Designing a minibinder against a bacterial TfoX N-terminal domain-containing protein

Target sequence: MPYNKEIEDRIDALIRTWPNIDKKKMFGGICYLINGNMCFGIWKDYLIVRASVETTGKKLQEKHVKPFDITGKPMKGWFMVEQEGWRTPEDLGVWLTIGKDFALTLPEK

Starting binder: HKSREERIQEALLPILKYLEKKGDIYFWAFVMILLAAKAVKEAAEAGNIEEARRYRKELREIIKEFIEYLKRRAQQ

Structure prediction before any mutation:
Amino acid sequence: MPYNKEIEDRIDALIRTWPNIDKKKMFGGICYLINGNMCFGIWKDYLIVRASVETTGKKLQEKHVKPFDITGKPMKGWFMVEQEGWRTPEDLGVWLTIGKDFALTLPEK
Amino acid sequence: HKSREERIQEALLPILKYLEKKGDIYFWAFVMILLAAKAVKEAAEAGNIEEARRYRKELREIIKEFIEYLKRRAQQ
């Protein structure tokens, strides 16, 4: 199934001026990377966000934030935001900044 | 006595944990394959034959794209 185009358009508008961000429209979704480190991605109606284990634990307590869980075990340092959780520009901007800030702590790949 | 799905999941877990720490395009590809495969399984179990067929097509397309990506990387 195709991913939600609204997320893509809104992300692209918010990150227009971000340096060193790559967009990979591949594998049935969209992955955004800074220097080879994924910061967030789009799968269907979900925004997938990479963050520290500590930040992930805090954000999973919020409404509309879901564990990123494929195999029955949540992935540490990754969470998903359902559509209602990125509805406003302010909320979406927060999620994108979290992913950006974490990716910038990692060595270039 | 474990099911086939449980055995496959256990075999894939170390690979997923490695890629999870890398957090790169290969992680993204691997997760997208797993999500599509899960969608096929769930649709088939629910008896949604047309939905399962659509997800199988998506899964094949994702795998083909990943193989092509790997081929391009191997040529560099």
């Amino acid at each position: 199934m195709p991913y939600n185009k609204e997320i893509e358009d809104r992300i692209d508008a918010l990150i227009r001026t971000w340096p060193n961000i790559d967009k990979k429209k591949m594998f049935g979704g969209i992955c955004y990377l800074i220097n080879g480190n994924m910061c967030f991605g789009i799968w269907k109606d979900y925004l997938i966000v990479r963050a520290s284990v500590e930040t992930t634990g805090k954000k999973l307590q919020e409404k509309h934030v879901k564990p990123f869980d494929i195999t029955g075990k949540p992935m540490k340092g990754w969470f998903m935001v359902e559509q209602e959780g990125w509805r406003t520009p302010e909320d979406l901007g927060v999620w994108l900044t979290i992913g950006k800030d974490f990716a910038l702590t990692l060595p270039e790949k | 006595h474990k099911s086939r799905e449980e055995r496959i999941q256990e075999a894939l877990l170390p690979i997923l944990k490695y890629l999870e720490k890398k957090g790169d395009i290969y992680f993204w590809a691997f997760v997208m394959i797993l999500l599509a495969a899960k969608a096929v399984k769930e649709a088939a179990e629910a008896g949604n034959i047309e939905e399962a067929r659509r997800y199988r097509k998506e899964l094949r397309e994702i795998i083909k794209e990943f193989i092509e990506y790997l081929k391009r990387r191997a040529q560099q």

Every structure and every effect on binding below is a prediction, presumably a reasonable guess, but never a measurement.

Problem: How does the starting binder respond to E20V, W28I, M32W and I62Y?

Solution: The mutant ranks far worse, and the model cannot place it reliably. In the parent, W28 lies among target F27, G29, I30, C31, M38, G41, I42 and I48 and hydrogen-bonds to the M26 backbone. Isoleucine can neither fill that space nor donate that bond, making it a plausible culprit, though not an isolated one.

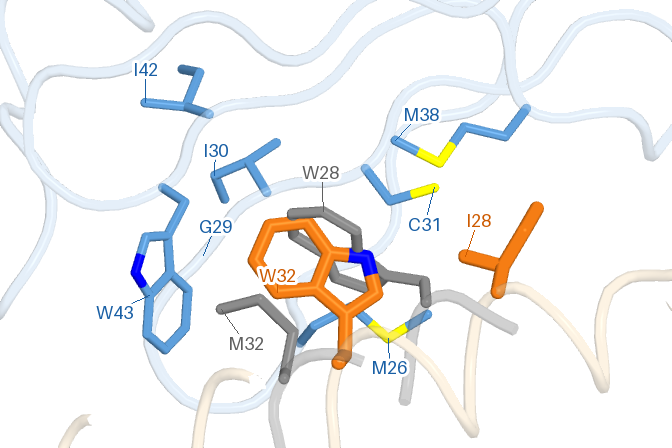
Binder W28I and M32W near target M26, C31, I42 and W43, with old side chains gray, new ones orange and target residues blue. Dashes in these pictures mark polar contacts in a single prediction; the text goes by what most predictions agree on, which may be fewer bonds.

Problem: What happens with L13E, G23S, M32E and F66W?

Solution: Predicted affinity is much lower. E13 gains a salt bridge to target K73, and E32 hydrogen-bonds to the target backbone from F27 to G29. However, binder W28 loses its bond to target M26, and position 23 its backbone bond to target M38. The new polar contacts apparently do not repay these losses.

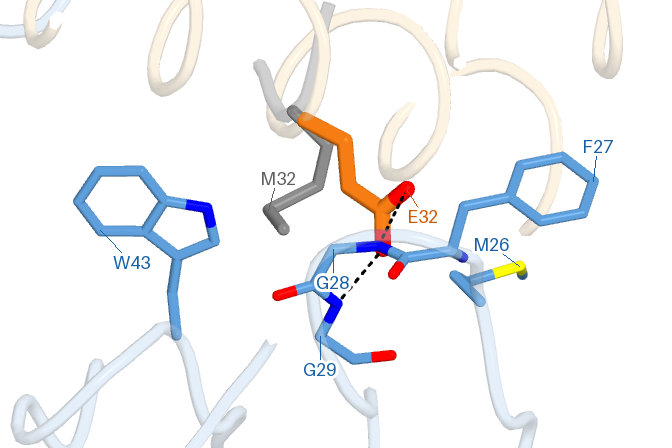
Binder M32E beside target F27, G28, G29 and W43.

Problem: What about L16Q, D24Y, W28Y and E65Y?

Solution: This mutant is far inferior by the score, with no dependable placement. Tyrosine keeps position 28 aromatic, but it is smaller than tryptophan and presents its hydrogen-bond donor elsewhere. The leucine that covered target M75 also turns polar, so there is more than one suspect.

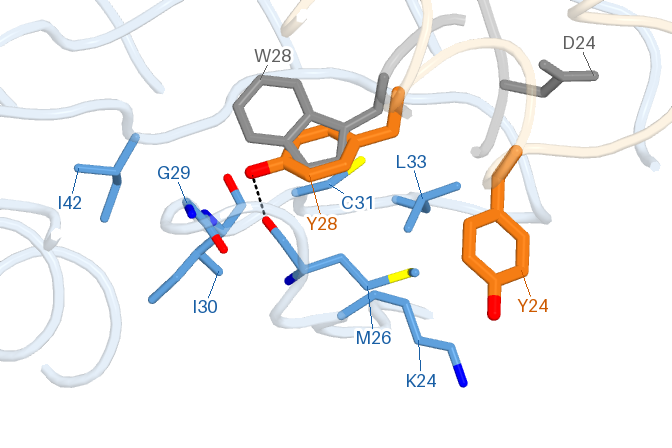
Binder W28Y and D24Y near target K24, M26, C31 and L33.

Problem: How do L34V, Y55A, E58D and Y69R compare with the parent?

Solution: They rank worse. V34 still meets target I70, and R69 still meets target M26 and F27, but binder I25 loses touch with that phenylalanine. Arginine probably covers this oily patch less well than a ring does.

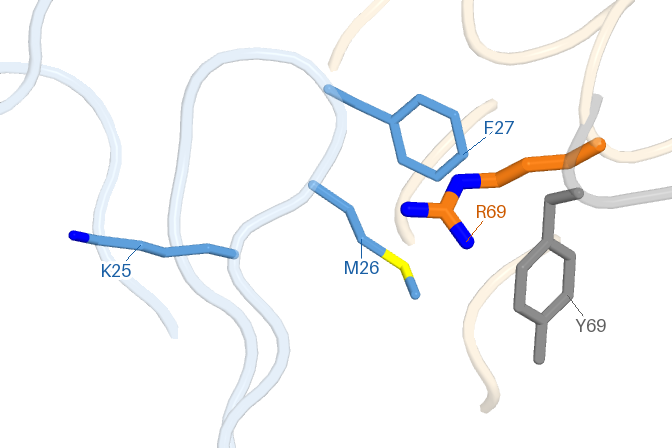
Binder Y69R beside target K25, M26 and F27.

Problem: Where do Q9N, A29G, M32N and E68R take the design?

Solution: The mutant is predicted to bind better and becomes the parent, with all four mutations carried forward. N9 reaches target G72 as well as T71, and binder L12 now rests against T71. G29 only grazes target F27, while N32 keeps that contact but gives up target G28 and W43. R68 has no lasting partner. The smaller residues may let the second helix settle more comfortably, though no single mutation can be credited.

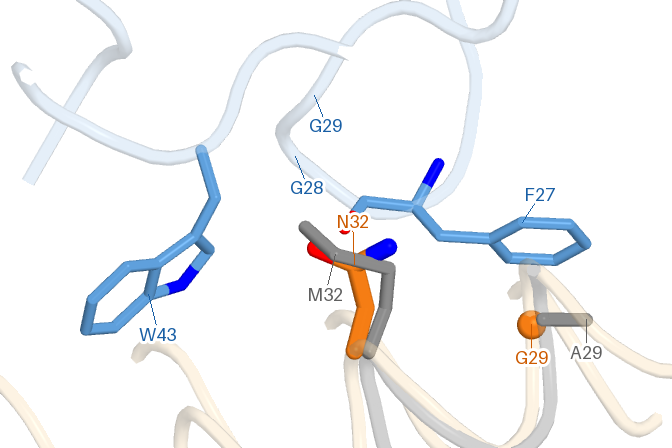
Binder M32N and A29G near target F27, G28, G29 and W43.

Problem: What do E20D, L35F, K38R and Y69H do to this parent?

Solution: Predicted affinity falls sharply. The mutated residues look well connected: F35 adds target I48 and M80, D20 adds a salt bridge to target K109, and R38 keeps the one to target D69. Yet binder D24 loses its hold on target N37 and M38. Perhaps the bulky ring shifts the helix that carries it.

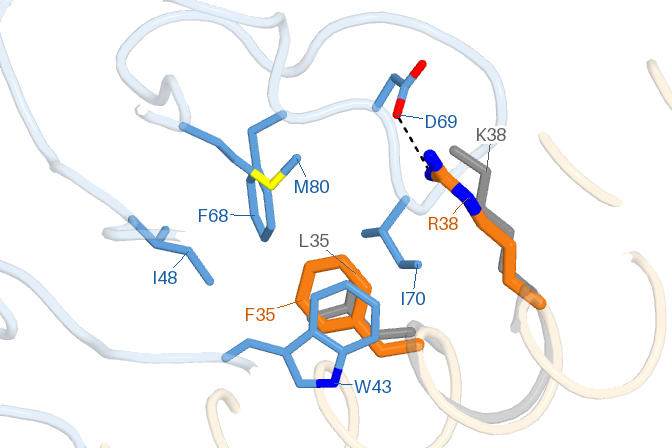
Binder L35F and K38R near target W43, I48, F68, D69 and I70.

Problem: How does the parent take W28L, V31T, E58L and E65K?

Solution: The result ranks far worse. L28 touches only target M26 and C31, abandoning most of the tryptophan's site, and T31 loses target F68. L58 cannot keep the salt bridge to target K44, and K65 cannot accept a hydrogen bond from the target F27 backbone. Any of these losses could contribute.

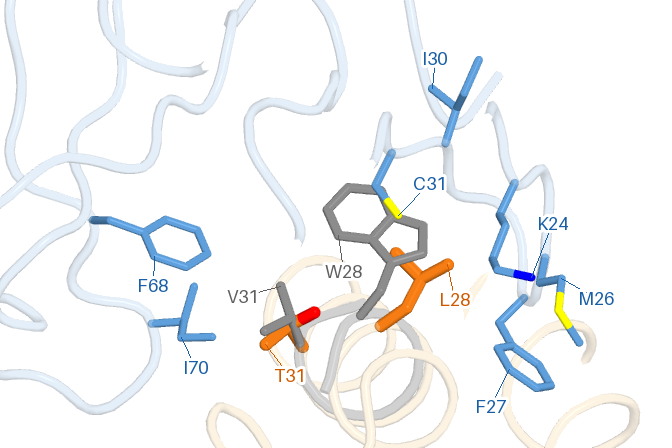
Binder W28L and V31T near target M26, C31, F68 and I70.

Problem: What follows from V31A, L35M, K41M and N48D?

Solution: This mutant is superior by the score, and all four mutations pass into the new parent. M35 keeps target W43, F68 and I70 and extends to I48, while A31 largely withdraws from target F68 and I70. A flexible, unbranched side chain may suit this aromatic hollow, especially beside a small neighbour. On the first helix, N9 gains hydrogen bonds to target T71, and E6 meets target K73. M41 and D48 make no steady contact, so their share is unknown.

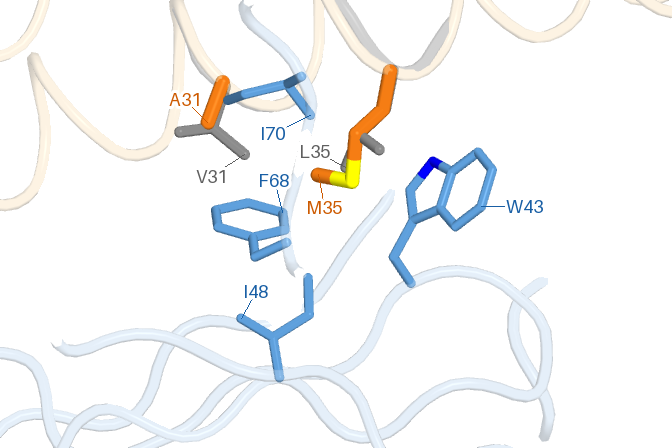
Binder L35M and V31A near target W43, I48, F68 and I70.

Problem: Suppose the next mutant carries N9R, G29A, M35L and R68E?

Solution: It is predicted to bind worse. Three mutations restore starting residues: A29 regains target F27, L35 no longer reaches target I48, and E68 stays off the interface. R9 loses the hydrogen bonds to target T71, suggesting that the short amide suits this loop better.

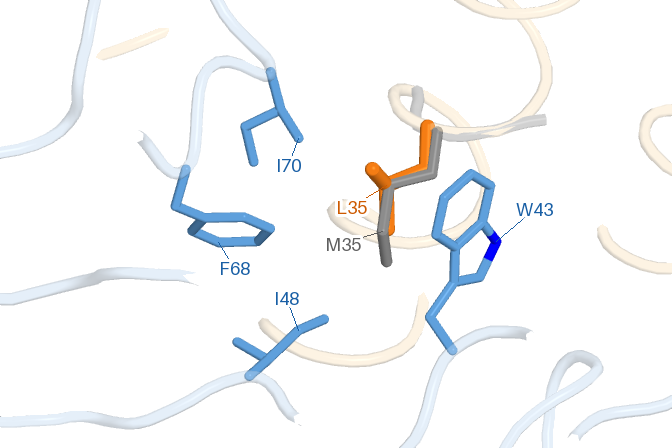
Binder M35L among target W43, I48, F68 and I70.

Problem: What is the effect of L12M, L16P, E65K and F66M?

Solution: The design ranks much worse. Proline lacks the backbone NH that a helix needs, so P16 may distort the first helix. Consistent with that, M12 leaves target T71, and binder N9 loses its bonds there. On the third helix, K65 gives up target M26 and the bond to the target F27 backbone.

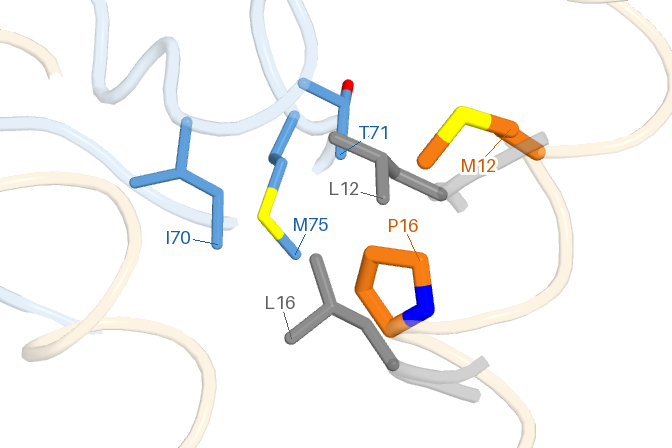
Binder L16P and L12M near target I70, T71 and M75.

Problem: How do L13A, F27E, K38M and E65Q fare?

Solution: Predicted affinity is far lower. Q65 preserves the glutamate's contacts, so suspicion falls elsewhere. Binder E27 hydrogen-bonds to target W78 but puts a charge against the nonpolar surface of M75 and W78, which is probably costly. Binder M38 also forfeits the salt bridge to target D69.

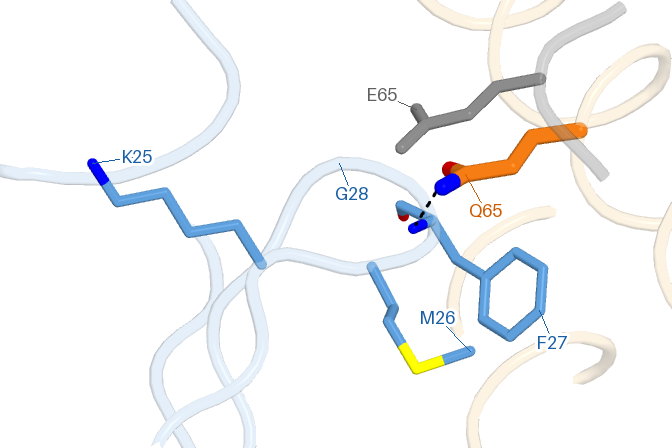
Binder E65Q beside target K25, M26, F27 and G28.

Problem: What comes of E6D, L12Y, E58L and E65M?

Solution: The mutant is inferior by the score. D6 gains a salt bridge to target K73, and Y12 stays against target T71. But L58 drops the polar links to target M1 and K44, and M65 cannot keep the bond to the target F27 backbone. Both glutamates seem to do work that oily replacements cannot.

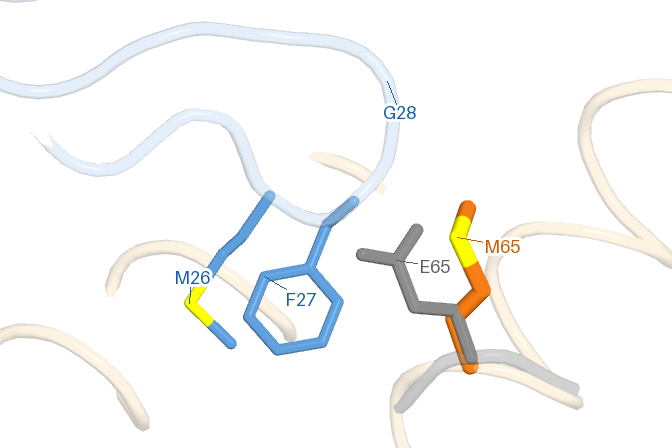
Binder E65M beside target M26, F27 and G28.

Problem: What about I8L, D24L, F27Y and E58K?

Solution: This combination ranks far worse, and the binder docks differently. The parent's D24 pairs with target R50 and K109 and hydrogen-bonds to the target M38 backbone, none of which a leucine side chain can do. Binder Y27 moves from target M75 and W78 to K109. Losing the acidic residues at 24 and 58 may remove what holds the binder in register.

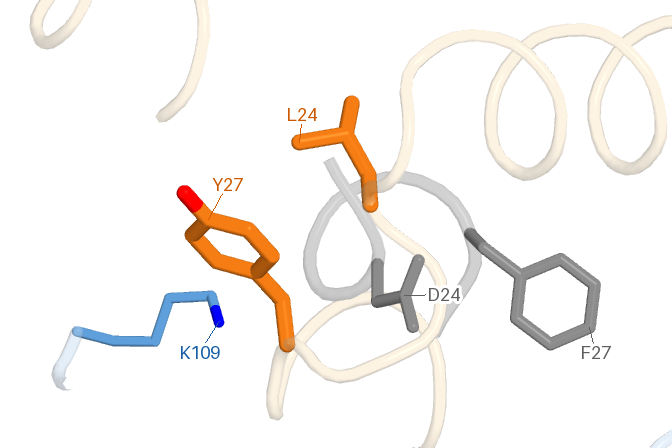
Binder D24L and F27Y near target K109, with the old binder laid onto the new pose.

Problem: How does the design respond to L13M, F27L, N32F and M35I?

Solution: It is predicted to bind much worse. F32 moves onto target W43 and I48, while the shorter, branched I35 loses target I48 and I70. Binder L27 still meets target M75 and W78, but without a ring. Hydrophobic character alone seems insufficient here, and shape probably matters too.

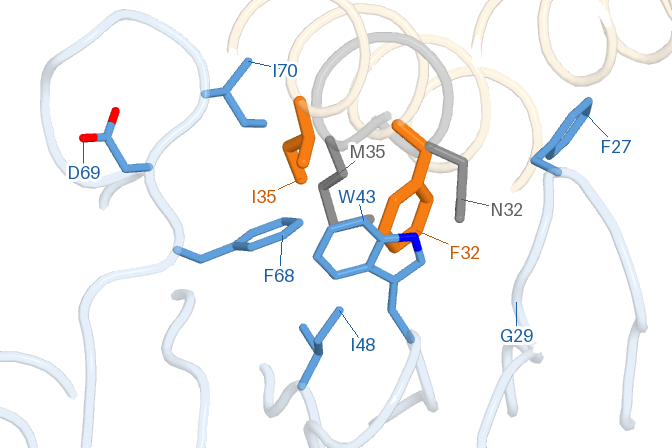
Binder M35I and N32F near target F27, W43, I48, F68 and I70.

Problem: What happens with I8A, E20D, F27M and F66Y?

Solution: The mutant is far inferior by the score. Binder M27 retains target M75 but loses W78, and D20 no longer pairs with target R50. An earlier D20 did make that salt bridge, so shorter reach is not the whole explanation. Binder N9 also loosens from target T71.

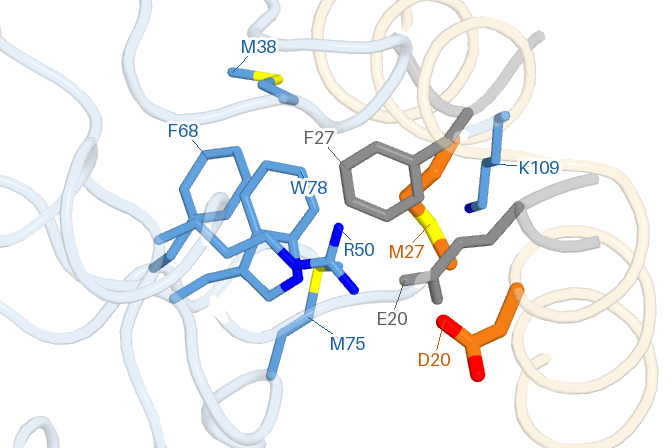
Binder F27M and E20D near target R50, M75, W78 and K109.

Problem: Where do E6R, L13F, M35L and K38R leave the design?

Solution: They rank far worse than the parent. F13 gains target K73 and M75, and R38 adds a bond to the target D69 backbone. Against that, L35 again falls short of target I48, and binder N9 loses its bonds to target T71. R6 leaves target K73, perhaps repelled by its like charge.

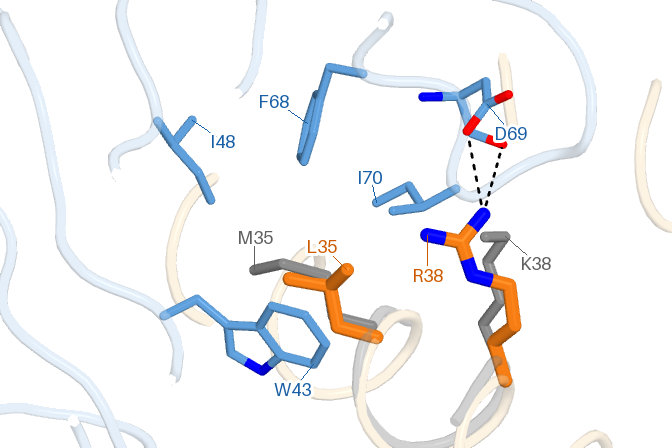
Binder M35L and K38R near target W43, I48, D69 and I70.

Problem: What do D24L, W28Y, N32M and L34M do together?

Solution: Predicted affinity is far lower, and no trustworthy binding arrangement emerges. The mutant gives up both the aspartate between target R50 and K109 and the tryptophan in the neighbouring pocket. That likely overwhelms anything the methionines offer.

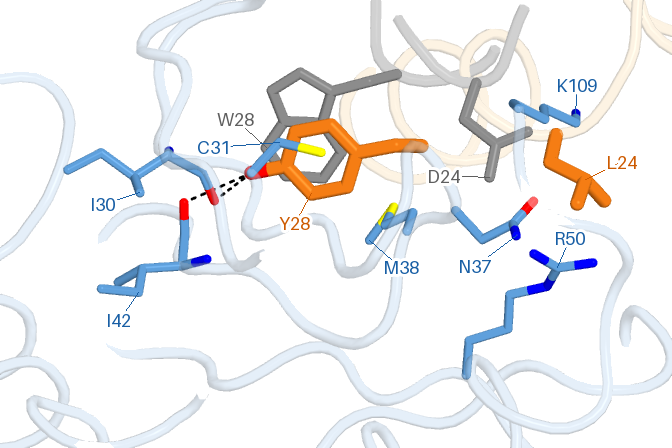
Binder W28Y and D24L near target C31, M38, I42, R50 and K109.

Problem: How do L12E, N32A, E58Q and E65D compare?

Solution: The mutant ranks much worse. D65 keeps its charge but loses target M26 and the bond to the target F27 backbone, probably for lack of reach. Neutral Q58 loses the salt bridge to target K44, and E12 only brushes target T71. Even chemically modest swaps can erase specific contacts.

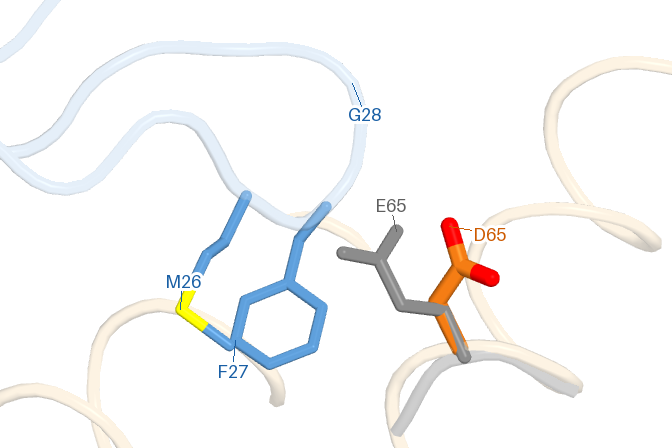
Binder E65D beside target M26, F27 and G28.

Problem: What is the outcome of A31Q, K38Y, I62L and Y69H?

Solution: This design is predicted to bind far worse and cannot be placed with confidence. Q31 may crowd target F68 and I70 with a polar group, and Y38 cannot form the salt bridge to target D69. The other two mutations alter the cover around target F27. Without a reliable structure, the cause stays open.

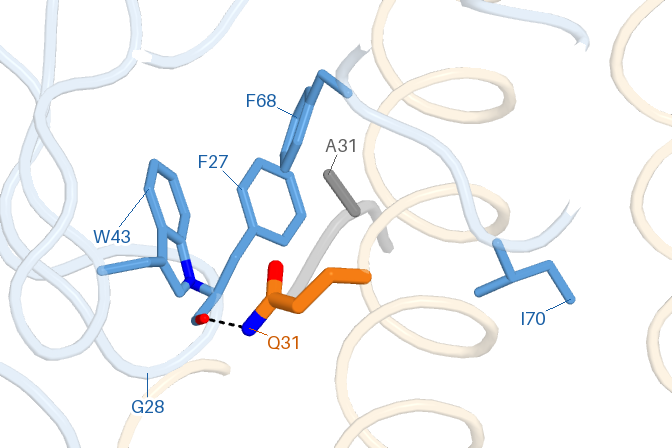
Binder A31Q near target W43, F68 and I70.

The best design overall combines Q9N, A29G, M32N and E68R with V31A, L35M, K41M and N48D. It ranks better than the starting binder, and its interface is predicted with confidence.

Final binder: HKSREERINEALLPILKYLEKKGDIYFWGFANILMAAKAVMEAAEAGDIEEARRYRKELREIIKEFIRYLKRRAQQ

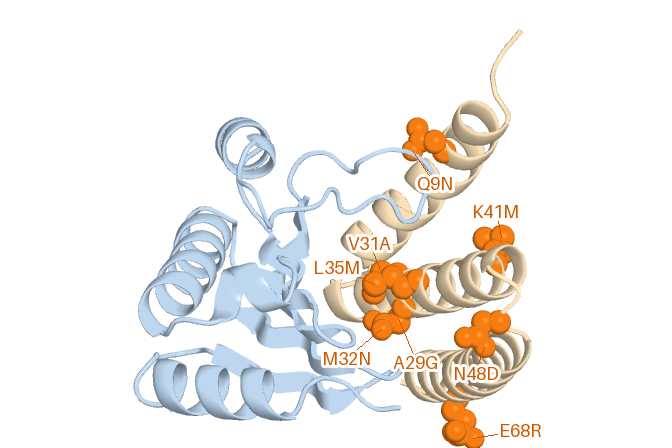
The final complex, with the target pale blue, the binder pale orange and side chains that differ from the start as orange spheres.

What does this target want? Mutations always came in groups, so each preference is an inference. The predictions favor binder W28 in the pocket around target C31, M38 and I42, and binder F27 against target M75 and W78. Every mutant that replaces either ranks far worse. They also favor a flexible M35 reaching target W43, I48, F68 and I70, small residues at binder positions 29, 31 and 32, and binder I62, F66 and Y69 around target F27.

Around this core, the predictions favor matched charges: binder E20 and D24 facing target R50 and K109, binder K38 facing target D69, and binder E58 facing target K44. Binder E65 supplies a long hydrogen-bond acceptor for the target F27 backbone, while binder N9 and L12 hold target T71. The changes to avoid are proline within the first helix, bulky rings at 32 or 35, a charge at 27, and oily replacements for the paired charges, even when they create new contacts.